# Recognition of a bacterial epimerase by a minibinder

The target was the putative N-acetylmannosamine-6-phosphate 2-epimerase of Aliivibrio fischeri: MGSNIDKTLNALSQGFVSSCQPVDDGPMDKPEIVAAMAMASVEGGAIGLRIEGIDNLKAVRPHVSVPIIGIIKRDLDDSEVRITPYIEDVIALKEAGADIIAIDATHRPRPVPVEELVKKIQSLGCLVMADSSTYEEGMFCHGLGVEIIGTTLSGYTTPVTPKEPDFPFIQQLANQGCFVMAEGRFNSPQLAREAIEAGASCVTVGSAITRIEHICGWFKSEVELGKKNMVKDIA

The starting design was an 84-residue minibinder: MALTEEEFIREVAELALEKYGDNAKNTEKQVRELIEEVLEEHGLDASDYGIDPDDDNETYSQFHKIAFNIKQAYMKLVKEREEQ

The two are predicted to dock like this:
């Protein structure tokens, strides 16, 4: 246990990961910009990164020494699973310098079983992160020996996505001794603090750091609400 | 005036068939454009279908869920057209 696994988990523990995924096809969706986001995140105190795609990962890797969680996003014709669905994705991510490979760990139909992906990732010397949506999915992966259990998909596989992060889910997994990566709707520094207080081992923040278009939308919505409230009072 | 989720999905899939025949690529950009057109044509709000353009999970969002269902409906319409 004084292995590379322990070193990586210790590096992540009680810290925060920056997920540097700009809006697809947006003006910031370029490898050199993703690398700048990643470098800025580390300068700002991120102890790990989440990076999508081989070109981006190759652009980031030489500039940082923190652990990198790699994913490949695909839009499949016959599955809702998007995150790292194939064995060839796993191989490409390892070769590009990922330390950790995250996979969709939901029970939805998929081209390659979760168990097969987990075995392949670990055989290459990488850690696995399970992007899970339910306690049952997280515990299934924990039982397989997956090192990092993420709350990533909580609220996104149901008809309505809650506004709040899923703090009960974090606590359930932490109570079972999982290394919990809290991810999903941590849209303020306070919410990230609350994830740790709920028992998360680490927190991943993405949109609130790197998706300028969405952050601007949040501000626009609040400004519009302010205008609406003033019109009611004056009228 | 509001469409059910199933009716909305069908409208978007029918528009895809109308615009692209059996050659729709179902890219995220293409699907977002189709969705916007149907919302505008029927005076609908994206939030009524669980899509919040300002609350997008990088890994998977309600947009990706409905886009998958639209793709399934579109492929079914293409198959039905071929059988005629």

The site consisted mostly of loops. Target residues Q21, R50, K73, E183 and R211 lined a polar pocket, bordered by an acidic stretch (D77 to E80) leading to R82, a loop carrying Y156 and P159, and a helix bearing H214, G217 and W218. The binder laid its loop from D54 to Y60 across this site, with E58 and T59 in the pocket, while its third helix followed the acidic stretch.

All structures and binding effects described here were computed, not measured. Each variant was compared with its parent, the best design up to that point.

## 1. D54->Y

In this binder, D54->Y boosted predicted binding. The aspartate had rested against target W218 and hydrogen-bonded to S221. Tyrosine gave up the S221 bond, kept the backbone bond to W218 and spread across H214, G217 and W218. Glycine leaves an open patch on a helix, which probably suited the flat ring. This variant became the parent.

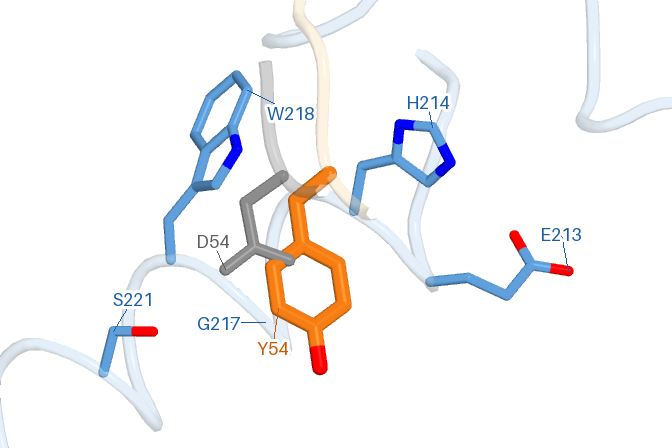
D54->Y beside target H214, G217, W218 and S221, with the old side chain gray, the new one orange and target residues blue. In every panel, a dashed line is a polar contact in that particular model; some don't hold up in repeat predictions, and the text doesn't count them.

## 2. T59->Y/Q62->N/K65->R

Variant T59->Y/Q62->N/K65->R, modelled against the target, showed a slight loss in affinity. Y59 kept threonine's hydrogen bonds to target Q21 and R50 and added others to S19 and E183, but binder E58 lost its contact with Q21. N62 traded bonds to target T158 and T161 for one to the P159 backbone, and R65 also leaned on that proline. The fuller pocket brought no net benefit, though no single mutation could be blamed.

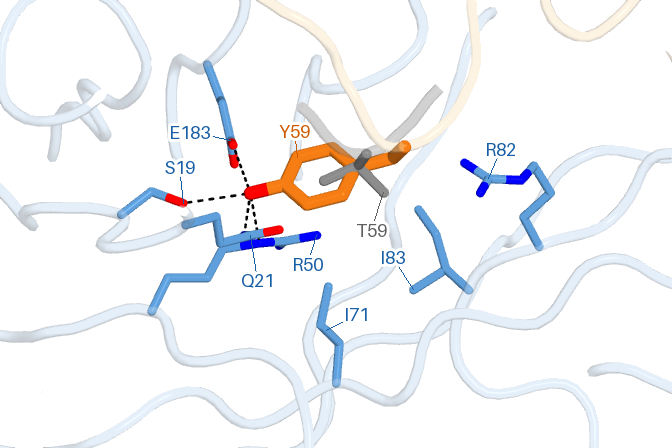
T59->Y among target S19, Q21, R50, I71 and E183.

## 3. E28->R/D55->L/F68->H

The E28->R/D55->L/F68->H variant was predicted to be a far worse binder than the parent, and could not be placed reliably on the target. In the parent, E28 had sat near the like-charged target D24, the D55 backbone had bonded to target H214, and F68 had covered target D78 to E80. Losing the phenyl ring was one plausible cause, but the three effects could not be separated.

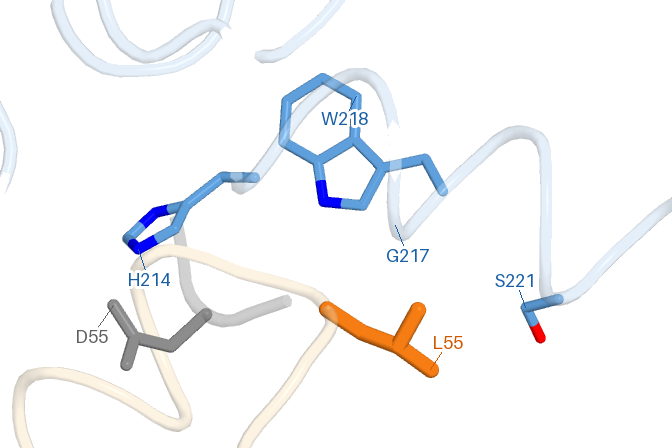
D55->L near target H214, G217, W218 and S221, with the parent laid onto the new pose.

## 4. D55->P

Checked in silico, D55->P looked like a downgrade. Proline preserved the backbone bond to target H214 and added packing against it. Farther along the binder loop, E58 lost its backbone bond to target K73 and replaced T59 as the hydrogen-bond partner of target Q21. The rigid residue may have shifted how this version of the loop sat in the pocket.

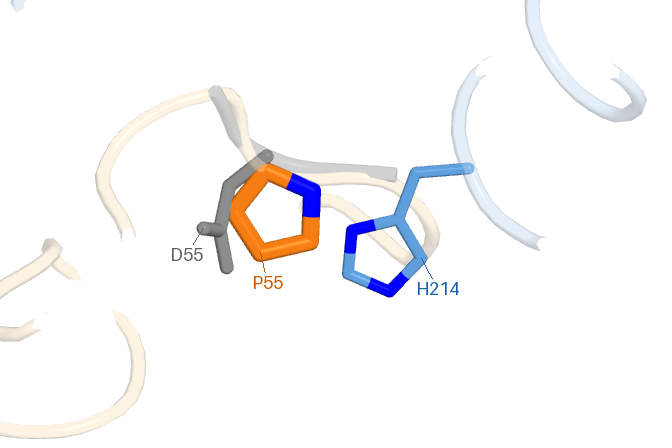
D55->P beside target H214.

## 5. H64->E

H64->E was expected to weaken binding severely, leaving no dependable pose. Histidine had both lain against target R82 and hydrogen-bonded to it. Glutamate might seem a natural partner for arginine, but it has no ring to set against the guanidinium group, and it brought negative charge toward a region that included target D24. Either could have accounted for the loss.

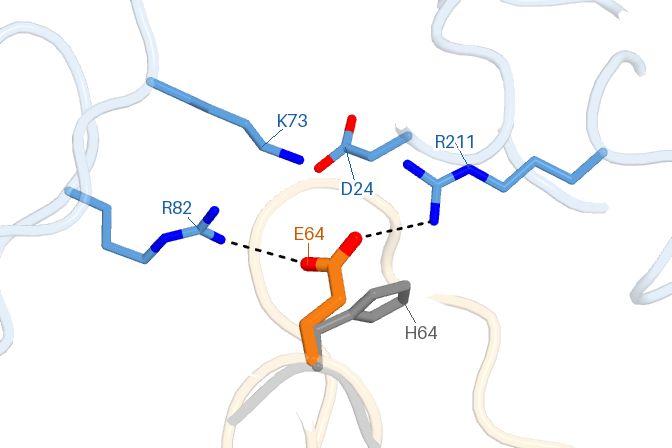
H64->E near target D24, K73, R82 and R211, with the parent laid onto the new pose.

## 6. D56->T/Y60->Q/K65->Y

D56->T/Y60->Q/K65->Y in the binder was expected to lower affinity sharply. T56 lost aspartate's hydrogen bonds to target N187 and S207. Q60 lost tyrosine's bonds to target E80 and R108 and its packing on Y156, while Y65 met target P159. Binder H64 also lost its bond to target R82. The stripping of these polar anchors probably mattered, although no mutation was isolated.

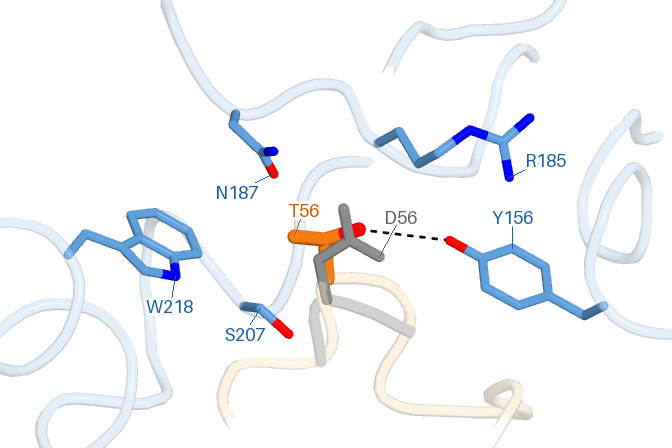
D56->T among target Y156, R185, N187, S207 and W218.

## 7. D55->Q

In this binder, D55->Q did not appreciably alter predicted binding, and the parent was retained. Glutamine only grazed the target, and the backbone bond to target H214 passed to binder P53. Aspartate had made its contact through the main chain, which may explain why its side chain was replaceable.

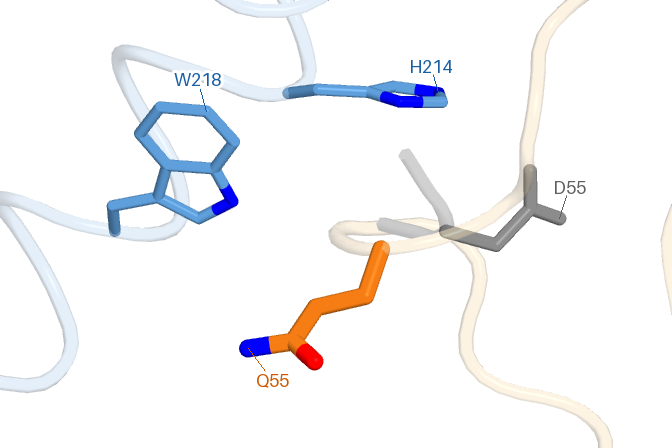
D55->Q near target H214 and W218.

## 8. T59->Y

Variant T59->Y, now modelled alone, showed a loss in affinity. Tyrosine kept threonine's hydrogen bonds and added packing against target Q21, R50, I71, K73 and T152. However, binder D55 and D56 lost their respective bonds to target H214 and Y156. The bulky ring seemed to fill the pocket at the expense of the surrounding loop.

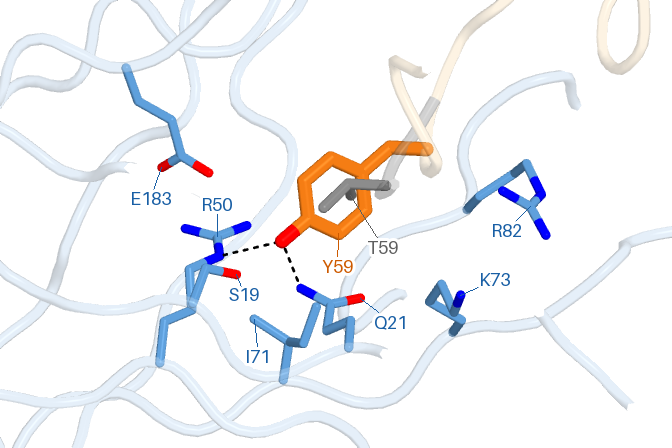
T59->Y among target Q21, R50, I71, K73 and R82.

## 9. E28->N/D56->Y/N57->V

The E28->N/D56->Y/N57->V variant was computed to be a much worse binder than the parent, with no trustworthy bound arrangement. D56 had hydrogen-bonded to target Y156 and N187, and N57 to the target T152 backbone. Tyrosine may have been too large, and valine has no polar side chain to offer. A contribution from position 28, near target D24, could not be excluded.

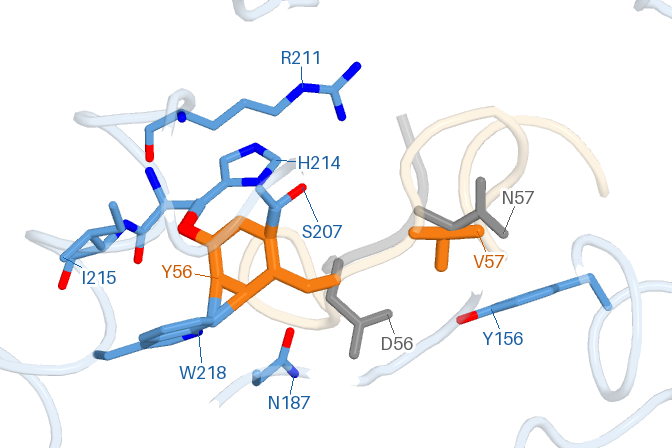
D56->Y/N57->V near target Y156, N187, S207 and W218, with the parent laid onto the new pose.

## 10. Y54->F/E58->P/M75->L

Checked in silico, Y54->F/E58->P/M75->L looked like a wash and was not kept. F54 still covered target H214 and G217, suggesting that the ring mattered more than the hydroxyl. P58 kept the backbone bond to target K73 and removed a negative charge from beside E183. L75 lost methionine's contact with target D77. Small gains and losses may have cancelled.

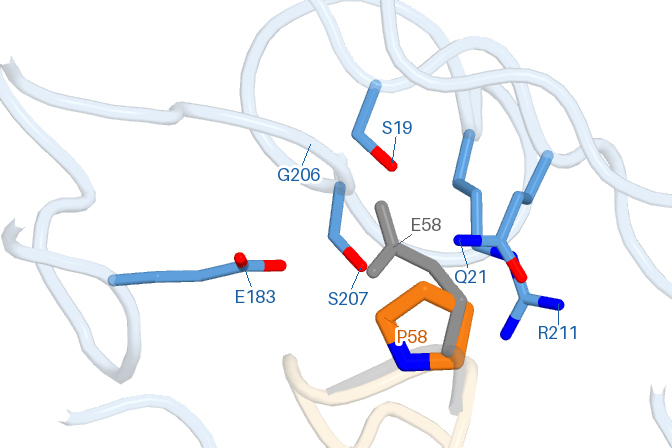
E58->P among target Q21, E183, G206 and R211.

## 11. G50->N/E58->D/T59->E/K65->H

G50->N/E58->D/T59->E/K65->H was expected to improve binding slightly. N50 reached target P159, where glycine had made no steady contact. The shorter D58 avoided target E183 and formed a salt bridge with R211. E59 turned threonine's hydrogen bond to target R50 into a salt bridge, though it now lay near E183 itself. H65 bonded to target E80, which lysine had only brushed. Better charge pairing plausibly helped, but the credit belonged to the set, and all four mutations were carried forward.

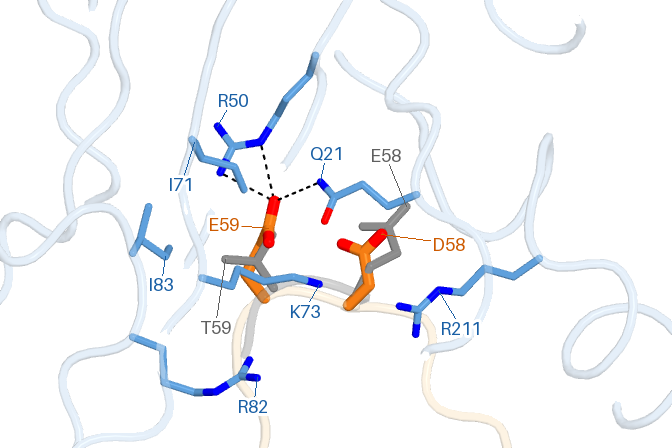
E58->D/T59->E among target Q21, R50, K73, R82 and R211.

## 12. T27->D/E28->P/D55->P/Q62->N

T27->D/E28->P/D55->P/Q62->N in the binder was expected to lower affinity. P55 added packing on target H214, but N62 lost glutamine's contact with target P159, and neither D27 nor P28 engaged the target steadily. Proline removed the like charge near target D24, yet may have disturbed the binder's second helix.

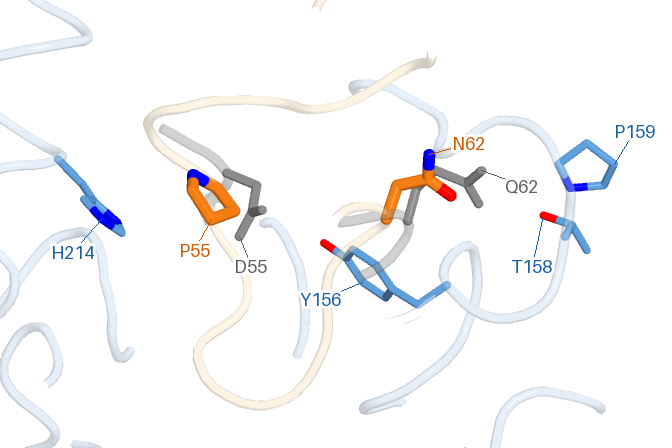
D55->P/Q62->N with target Y156, T158, P159 and H214.

## 13. E28->P/R32->K/D55->P/Q62->N

In this binder, E28->P/R32->K/D55->P/Q62->N greatly reduced predicted binding, and no convincing complex emerged. It differed from the preceding variant only in keeping T27 and carrying K32. Neither binder position had held a steady target contact in the parent, so contacts did not explain the deeper loss.

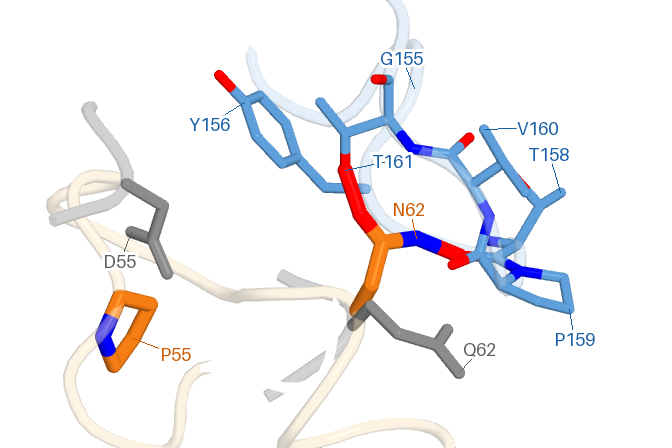
D55->P/Q62->N with target G155, Y156 and T158 to T161.

## 14. T4->S/D55->P/Q62->N

Variant T4->S/D55->P/Q62->N, modelled against the target, showed a gain in affinity and became the parent. P55 again added packing on target H214, N62 stayed against target P159, and binder position 4 made no steady contact before or after. Proline may have suited the loop once it carried D58 and E59, but its effect was not isolated. The result suggested that the other mutations, including the shared E28->P, had burdened the previous two variants.

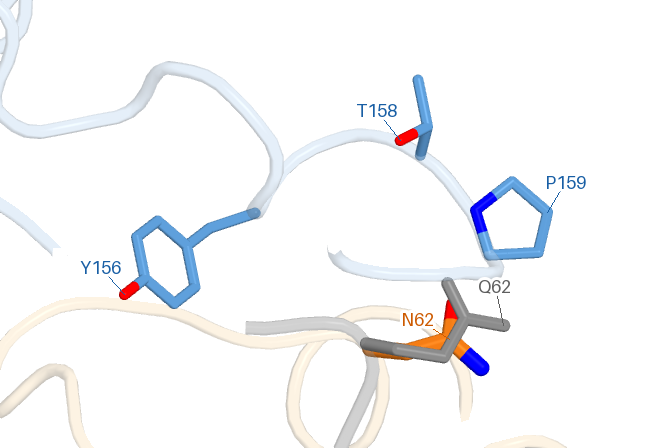
Q62->N beside target Y156, T158 and P159.

## 15. R32->K

The R32->K variant was predicted to be a worse binder than the parent. Neither side chain held a target contact, yet binder D56 lost its backbone bond to target S207, and binder Y60 its packing on target E80. Arginine may have supported the fold from the second helix, but direct contacts offered no explanation.

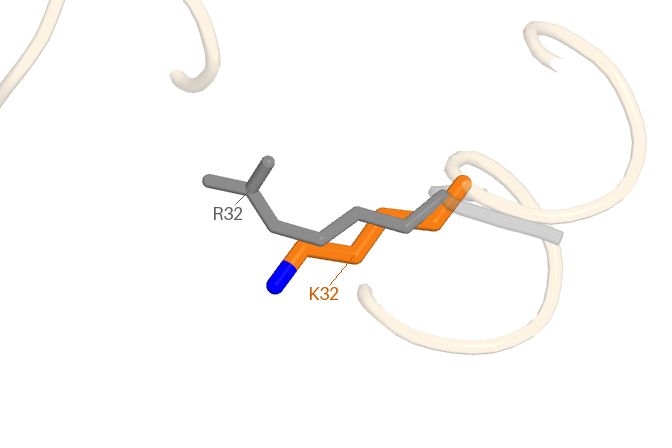
R32->K, with no target residue close enough to be drawn.

## The final design and the preferences of the site

The best design was variant 14, predicted to bind far better than the start: MALSEEEFIREVAELALEKYGDNAKNTEKQVRELIEEVLEEHGLDASDYNIDPYPDNDEYSNFHHIAFNIKQAYMKLVKEREEQ

It carried T4->S/G50->N/D54->Y/D55->P/E58->D/T59->E/Q62->N/K65->H, and its interface was modelled with confidence.

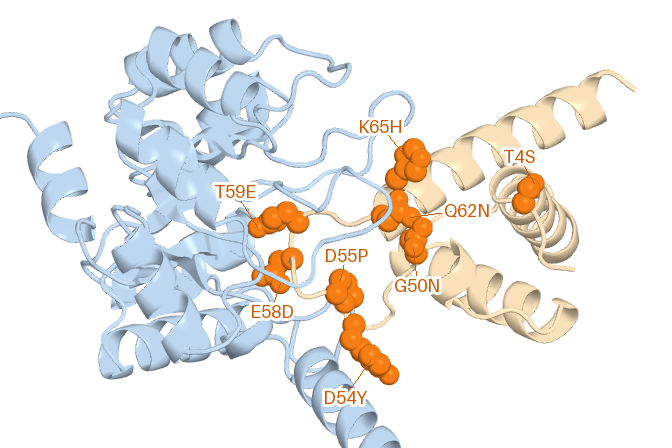
The final complex, with the target pale blue, the binder pale orange and side chains that differ from the start as orange spheres.

The predictions favored an aromatic ring at binder position 54, lying on target H214 and G217, and, more tentatively, acids at 58 and 59 paired with target R211, R50 and K73. The favored designs kept small polar residues at binder 56 and 57, tyrosine at 60 against target E80, R108 and Y156, and histidine at 64 on target R82. Binder H65, F68, K71 and Q72 covered the acidic stretch, while asparagines at 50 and 62 met target P159.

The predictions disfavored tyrosine at binder 59, glutamate at 64 and lysine at 32. Every variant that replaced binder E28, D56, N57, Y60 or F68 also lost ground, although these were changed only in combinations. Proline at 55 depended on its context, and added contacts were a poor guide when they cost the loop its existing hydrogen bonds.